Interviewer: The target is a PTS EIIB type-1 domain-containing protein from Cellulomonas, possibly just one domain of it.

Its sequence is: MDRDRGRGAVPRAARGTARGGGGGDVNDPGVSDEEIARALVALVGGVGNIEAVTSCAVRVRFVLRDFGAVDEDGVRGVPGVVMVARQAGQFQVVLGGRAIPVLRAVRGVLGA

The starting design, a 71-residue minibinder, is: SLYRRLLRIFERYLLIMIEAGNRGARAAAREAFKEHFEEFYRQTDDETEKEALEEVKDDFDDLMDIINRLD

In silico complex, binder last:
């Protein structure tokens, strides 16, 4: 394996960068869908506070046992969160196009 | 795909509405978004794709209502 040369100066070499683009969010300084999901679960009060989670096209929607456990400002600080709202008895987190993959990651956190 | 194209338009309108929007701008955006939705809806006979487009449109309208309530 030849990746031992931690050369700091990073070239994006390749001429390109990206060879692996698909995980752009994962390869950028940003965060992965799984990291977003773990942050959201913690900030809405943890696995034990979540009764259900679903999504729409751009939102992840949490049914929570205790909304007082939510750190709403913390949720707003999570990368990818555009806004939050309480609607229809749910705590809703708008994530844009990442909503569905983040929902899947949240379900993994809950079902693991 | 038509779904991803409509979703990118949605994200663009949402960012504008959070930064500088107001109730009149949101009503205009809702009408403009409806026209994009109808154009894309006409371009497909795939029922699964139609349902996905409908979900984006419904989500857009609901979110404009939510933002108006927070203002």

Where does it sit?

Designer: Its helices 1 and 3 lie against strands and loops, where the target offers hydrophobic V58, V82, M83 and V94 beside positively charged R59. Every structure and binding outcome here is computed rather than measured.

Interviewer: Each step is compared with the working design, the best so far. The first swaps are L14I in helix 1 and L63A in helix 3. L14 rests on target V82, and L63 on target R59 and V94. What happens?

Designer: Predicted binding is much weaker, with no reliable placement of the binder. Alanine may leave a cavity, and isoleucine, branched near the backbone, may fit poorly. Either could be responsible.

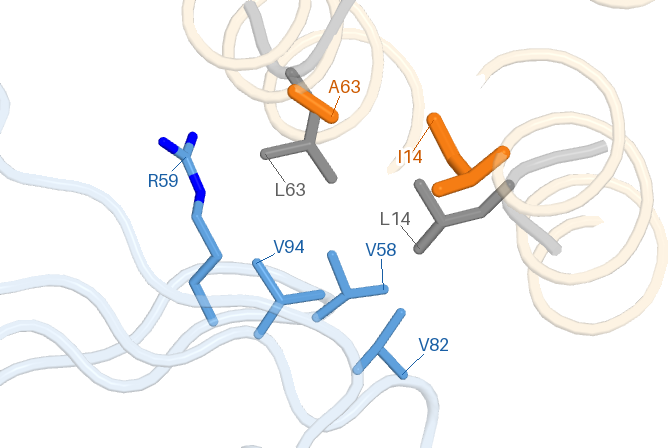
L14I and L63A near target V58, R59, V82 and V94, with old side chains gray, new ones orange and target residues blue. The close-ups each come from a single predicted structure, whose polar contacts are dashed; the text follows the consensus of the predictions, so the two can differ.

Interviewer: What about L14M with R69K? L14 meets target V82, while R69 in helix 3 hydrogen-bonds to target Q87.

Designer: The pair is predicted to be tolerated, but is not kept. M14 only grazes target V82 and M83, and K69 has no lasting partner. The binder shifts, bringing its L7 against target G97 and its F10 against target V94 and G96, which may compensate.

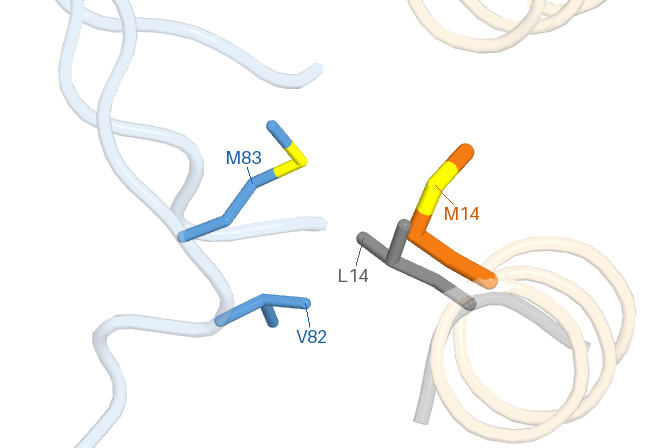
L14M beside target V82 and M83.

Interviewer: Next, L14V changes that same leucine, alongside D59Y. Binder D59, in helix 3, touches target C56 and A57, hydrogen-bonds to the target backbone at A57 and V58, and forms a salt bridge with target R59.

Designer: This variant is far less likely to bind, by the model, and its position is uncertain. Tyrosine removes the charge and may crowd the loop, though valine could contribute too.

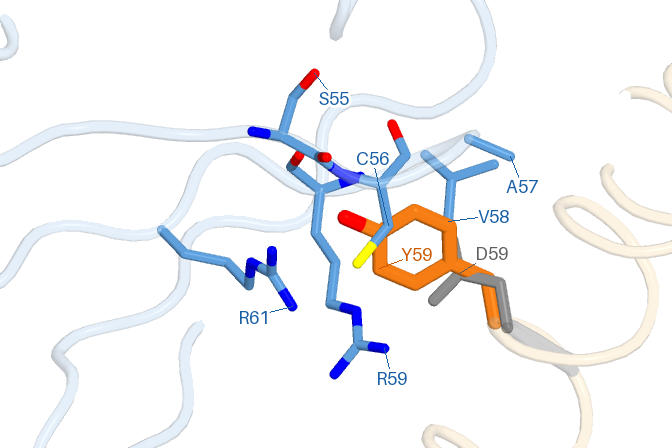
D59Y beside target S55 through R59, and R61.

Interviewer: And D59N with E55Y? Binder E55, a turn before D59, only brushes target S55, C56 and A57.

Designer: They are predicted to be severely damaging, and no dependable arrangement emerges. Asparagine keeps aspartate's size without its charge, so the acid may matter, but the bulky tyrosine clouds that inference.

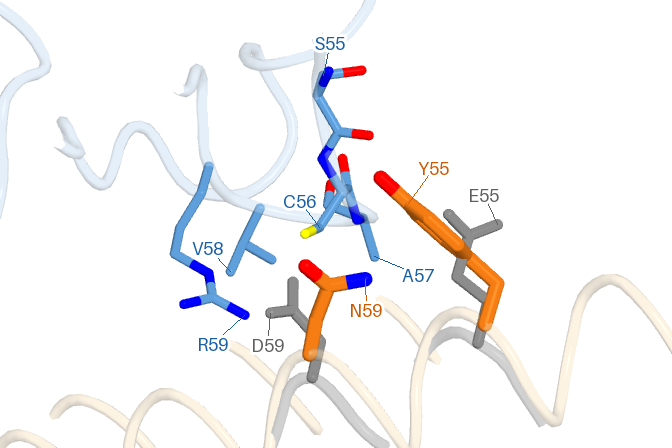
D59N and E55Y along target S55 through R59.

Interviewer: Suppose I18W accompanies L63A. I18 in helix 1 lightly touches target V82 and M83, and L63 covers target R59 and V94.

Designer: Predicted binding is far weaker, without a trustworthy pose. Both variants containing L63A suggest that the leucine fills an important space, although tryptophan may also be too large.

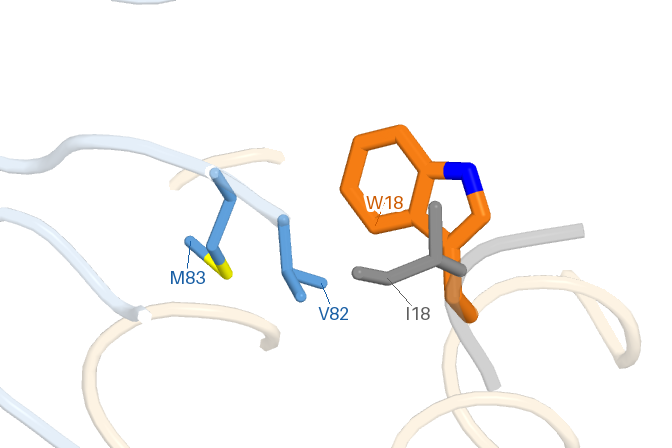
I18W near target V82 and M83.

Interviewer: How about D62E and R69L in helix 3? D62 has a salt bridge to target R59, and R69 its hydrogen bond to target Q87.

Designer: Predicted binding is about the same, so the working design stands. E62 preserves the bridge, while L69 hardly reaches target Q87. Either acid seems to serve, and the hydrogen bond looks dispensable.

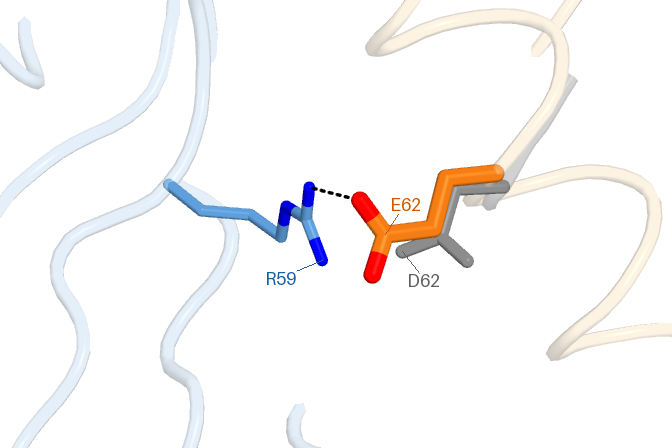
D62E beside target R59.

Interviewer: Then come D59I and L63E, changing the acid on the target's C56 to V58 loop and the leucine on target R59 and V94.

Designer: By the model, binding becomes much less likely. There is no credible complex to inspect, but isoleucine cannot replace aspartate's polar bonds, and burying glutamate near a valine is probably costly.

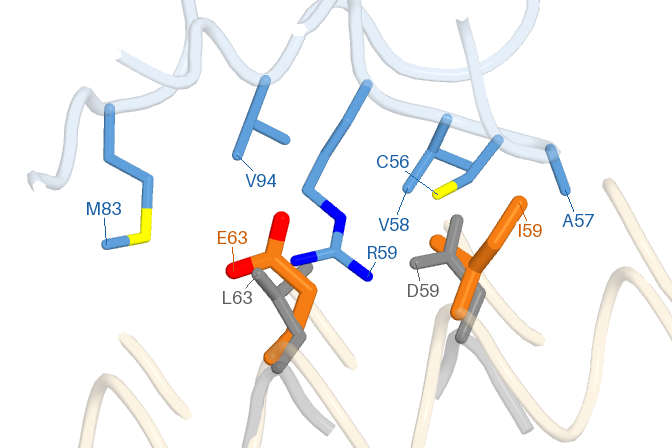
D59I and L63E among target C56 through R59, M83 and V94.

Interviewer: What of L7G and I67V? L7 in helix 1 leans on target A57, and I67 in helix 3 on target M83.

Designer: The combination is predicted to be damaging, though less so than the earlier losses. The binder's placement is unresolved. Glycine removes a packing side chain and may loosen the helix, but this step does not separate the swaps.

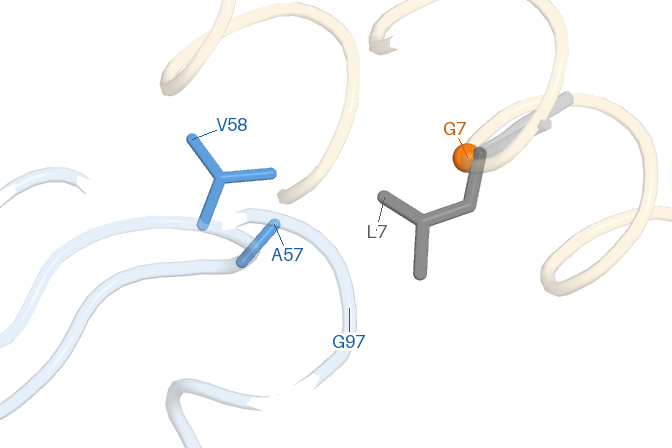
L7G near target A57, V58 and G97.

Interviewer: And I67V with E11V? E11 in helix 1 lies against target G96 and hydrogen-bonds to the backbone of target G97.

Designer: These are predicted to be tolerated, without displacing the starting design. V67 still meets target M83, while V11 only skims the two glycines. That hydrogen bond seems optional, and L7G becomes the likelier cause of the previous loss.

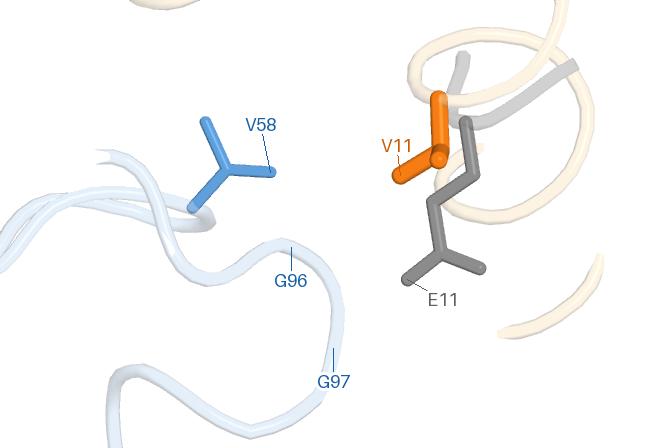
E11V near target V58, G96 and G97.

Interviewer: Now E11T changes that same glycine-facing residue, and D59E lengthens the acid bonded to the target's loop backbone and R59.

Designer: Predicted binding is much stronger, and both swaps enter the working design. E59 gives up the backbone bonds, lies against target C56 and V58, and bridges to both target R59 and R61. T11 grazes target V82 and G96. As the binder shifts, its L7, F10 and L14 gain contact with target G97, G96 and M83, respectively. Reaching the additional arginine plausibly explains the gain, though neither swap is tested alone.

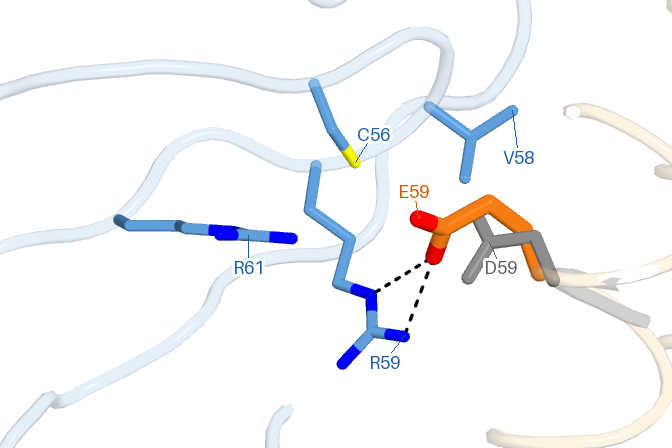
D59E with target C56, V58, R59 and R61.

Interviewer: From there, what do L7E and L63E do? L7 now rests on target G97, and L63 on target R59, M83 and V94.

Designer: They are predicted to be highly damaging, leaving no convincing pose. Both put charge where leucine provides nonpolar packing, which probably suits these surfaces poorly despite the nearby arginine.

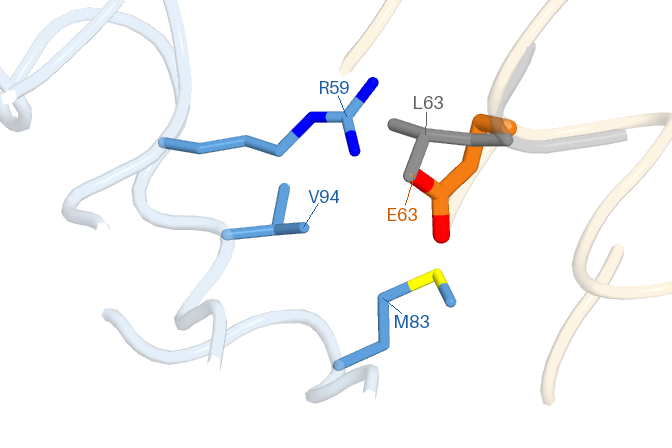
L63E facing target R59, M83 and V94.

Interviewer: Consider D62R with I67M. D62 pairs with target R59, and I67 touches target M83.

Designer: That design is much less likely to bind, by the model, and its contacts cannot be assigned reliably. Turning attraction to target R59 into repulsion is a likely cause, though methionine may share the blame.

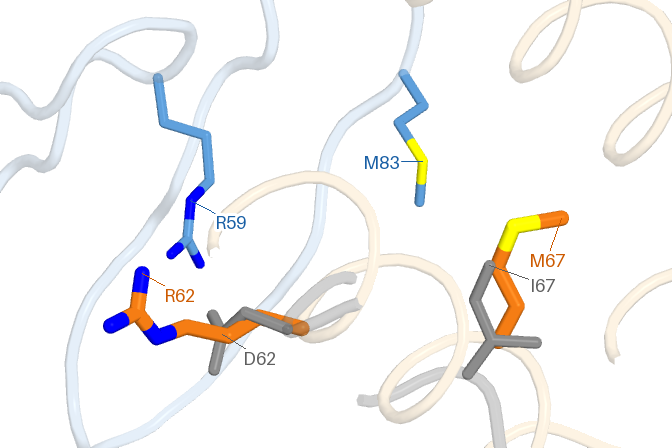
D62R and I67M with target R59 and M83.

Interviewer: What about R4E in helix 1 and T48D in helix 3? Neither original residue consistently touches the target.

Designer: Predicted binding is essentially unchanged, and neither swap is retained. The new acids also find no steady partner, presumably because they lie outside the interface.

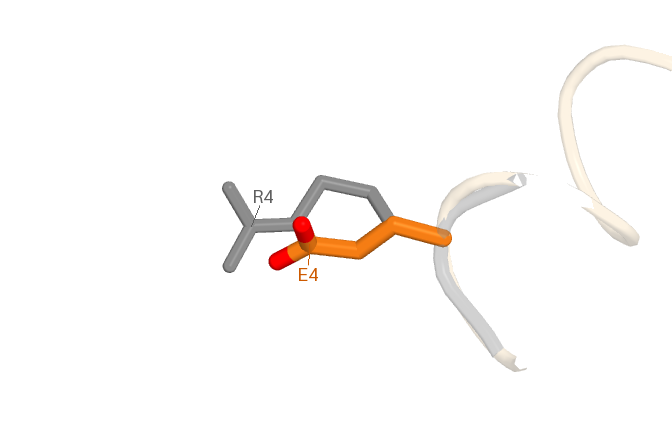
R4E, with no target residue close enough to show.

Interviewer: Next is L63A with I66E. L63 sits on target R59, M83 and V94, and I66, also in helix 3, on target A85 and Q87.

Designer: Much weaker binding is predicted. In a shifted pose, A63 scarcely reaches target R59 and M83. E66 forms a salt bridge to target R59, while binder D62 loses its own. Exchanging bridges apparently cannot repay the lost hydrophobic packing.

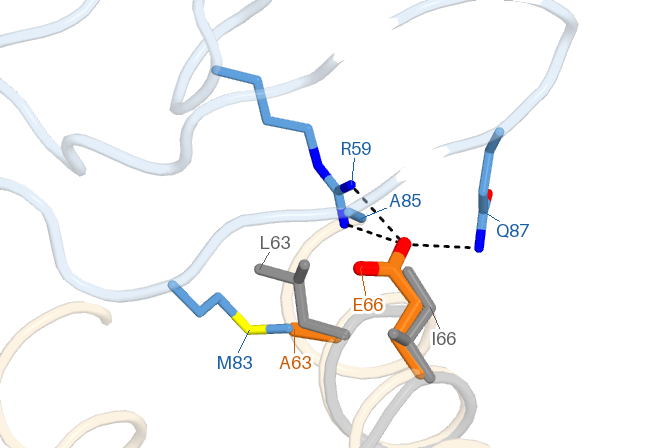
L63A and I66E near target R59, M83, A85 and Q87.

Interviewer: And A52G with I67V? A52 in helix 3 has no regular target contact, while I67 meets target M83.

Designer: They are predicted to be tolerated, but are not carried forward. G52 makes no steady contact, and V67 stays on target M83, although a shift takes binder L14 off that methionine. Valine again seems sufficient.

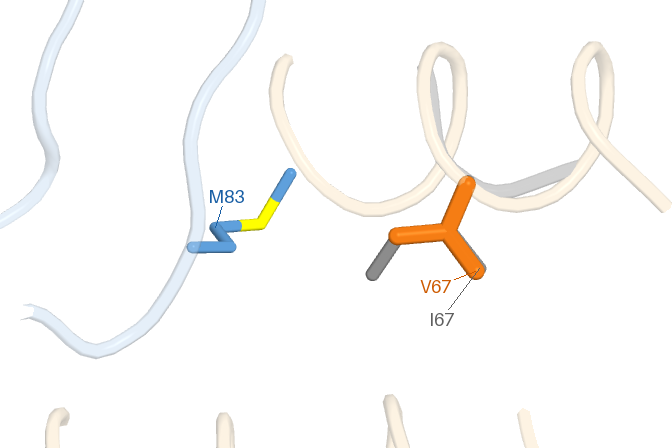
I67V beside target M83.

Interviewer: How do I18L and Y41S fare? I18 now sits against target V82 and M83, and Y41 in helix 2 has no stable target partner.

Designer: Binding is about as likely as before, by the model, so the working design stays. The pose moves, but L18 holds the same contacts and S41 gains none. Leucine probably supplies comparable hydrophobic surface.

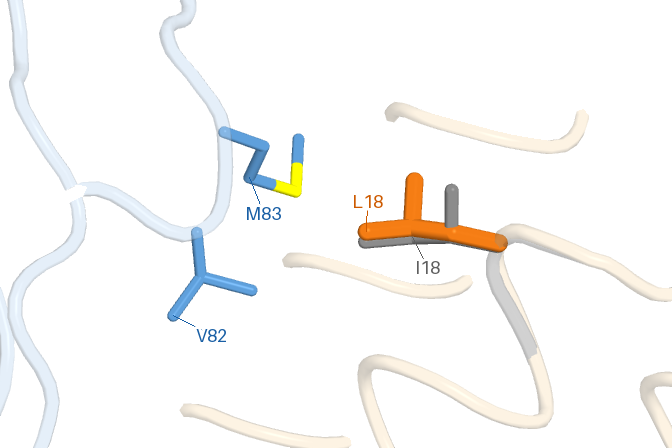
I18L beside target V82 and M83.

Interviewer: What about R4W with L63F? R4 has no persistent contact, while L63 lies on target R59, M83 and V94.

Designer: The pair is predicted to be very damaging, with no well-defined complex. Phenylalanine may be too bulky for leucine's space, although an effect of tryptophan cannot be excluded.

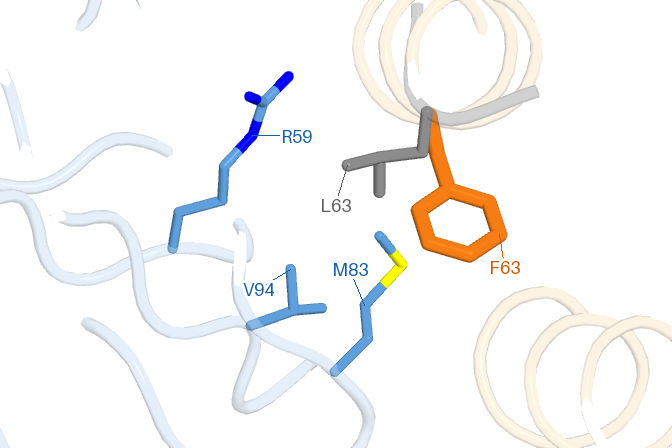
L63F facing target R59, M83 and V94.

Interviewer: And K57L with L70N? Both are in helix 3, and neither original residue steadily engages the target.

Designer: Together they are predicted to be advantageous, and both join the working design. The pose shifts, yet neither L57 nor N70 gains a lasting target contact, so their contacts do not explain the improvement.

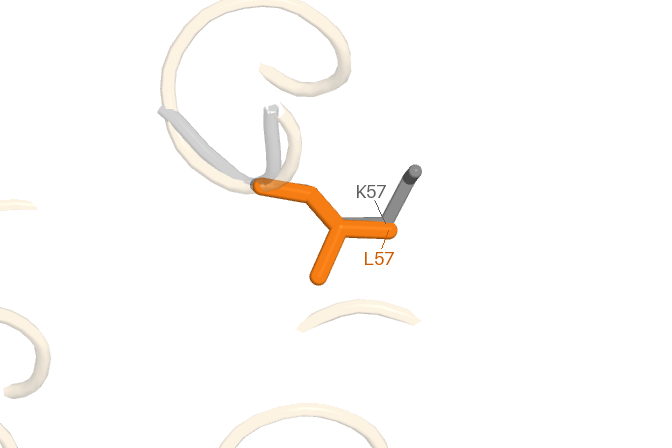
K57L, with no target residue near enough to draw.

Interviewer: Which design is best overall?

Designer: The one carrying E11T, K57L, D59E and L70N: SLYRRLLRIFTRYLLIMIEAGNRGARAAAREAFKEHFEEFYRQTDDETEKEALEEVLDEFDDLMDIINRND

Its predicted binding is much stronger than the starting design's, and its interface is modelled with confidence. Helix 1 also meets another target loop: binder R8 touches target N27 with a backbone hydrogen bond, T11 rests on target V26 and N27, and L15 on target V26 and V82.

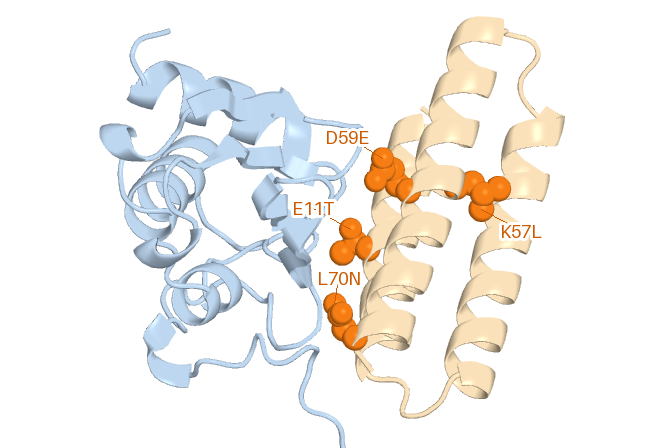
The whole final complex, with the target pale blue, the binder pale orange and side chains that differ from the start as orange spheres.

Interviewer: So what does this target want from a binder?

Designer: The predictions favor acids facing its arginines, next to closely fitted hydrophobic side chains. On the binder, that means glutamate at 59 to reach target R59 and R61, an acid at 62, and leucine at 63 against target R59, M83 and V94. Nonpolar residues at binder positions 14, 18 and 67 cover target V82 and M83, while binder L7 and F10 cover the glycine loop and I66 meets target A85 and Q87. Leucine at binder position 18 and valine at 67 appear acceptable, and the starting hydrogen bonds from 11 and 69 seem expendable.

The predictions disfavor removing the binder's acid at 59, reversing the charge at 62, making 63 small, charged or aromatic, putting glycine at 7, or placing acids at 7 or 66. Isoleucine and valine at 14 are also suspect. Because the swaps come in pairs, each of these single-position preferences remains an inference.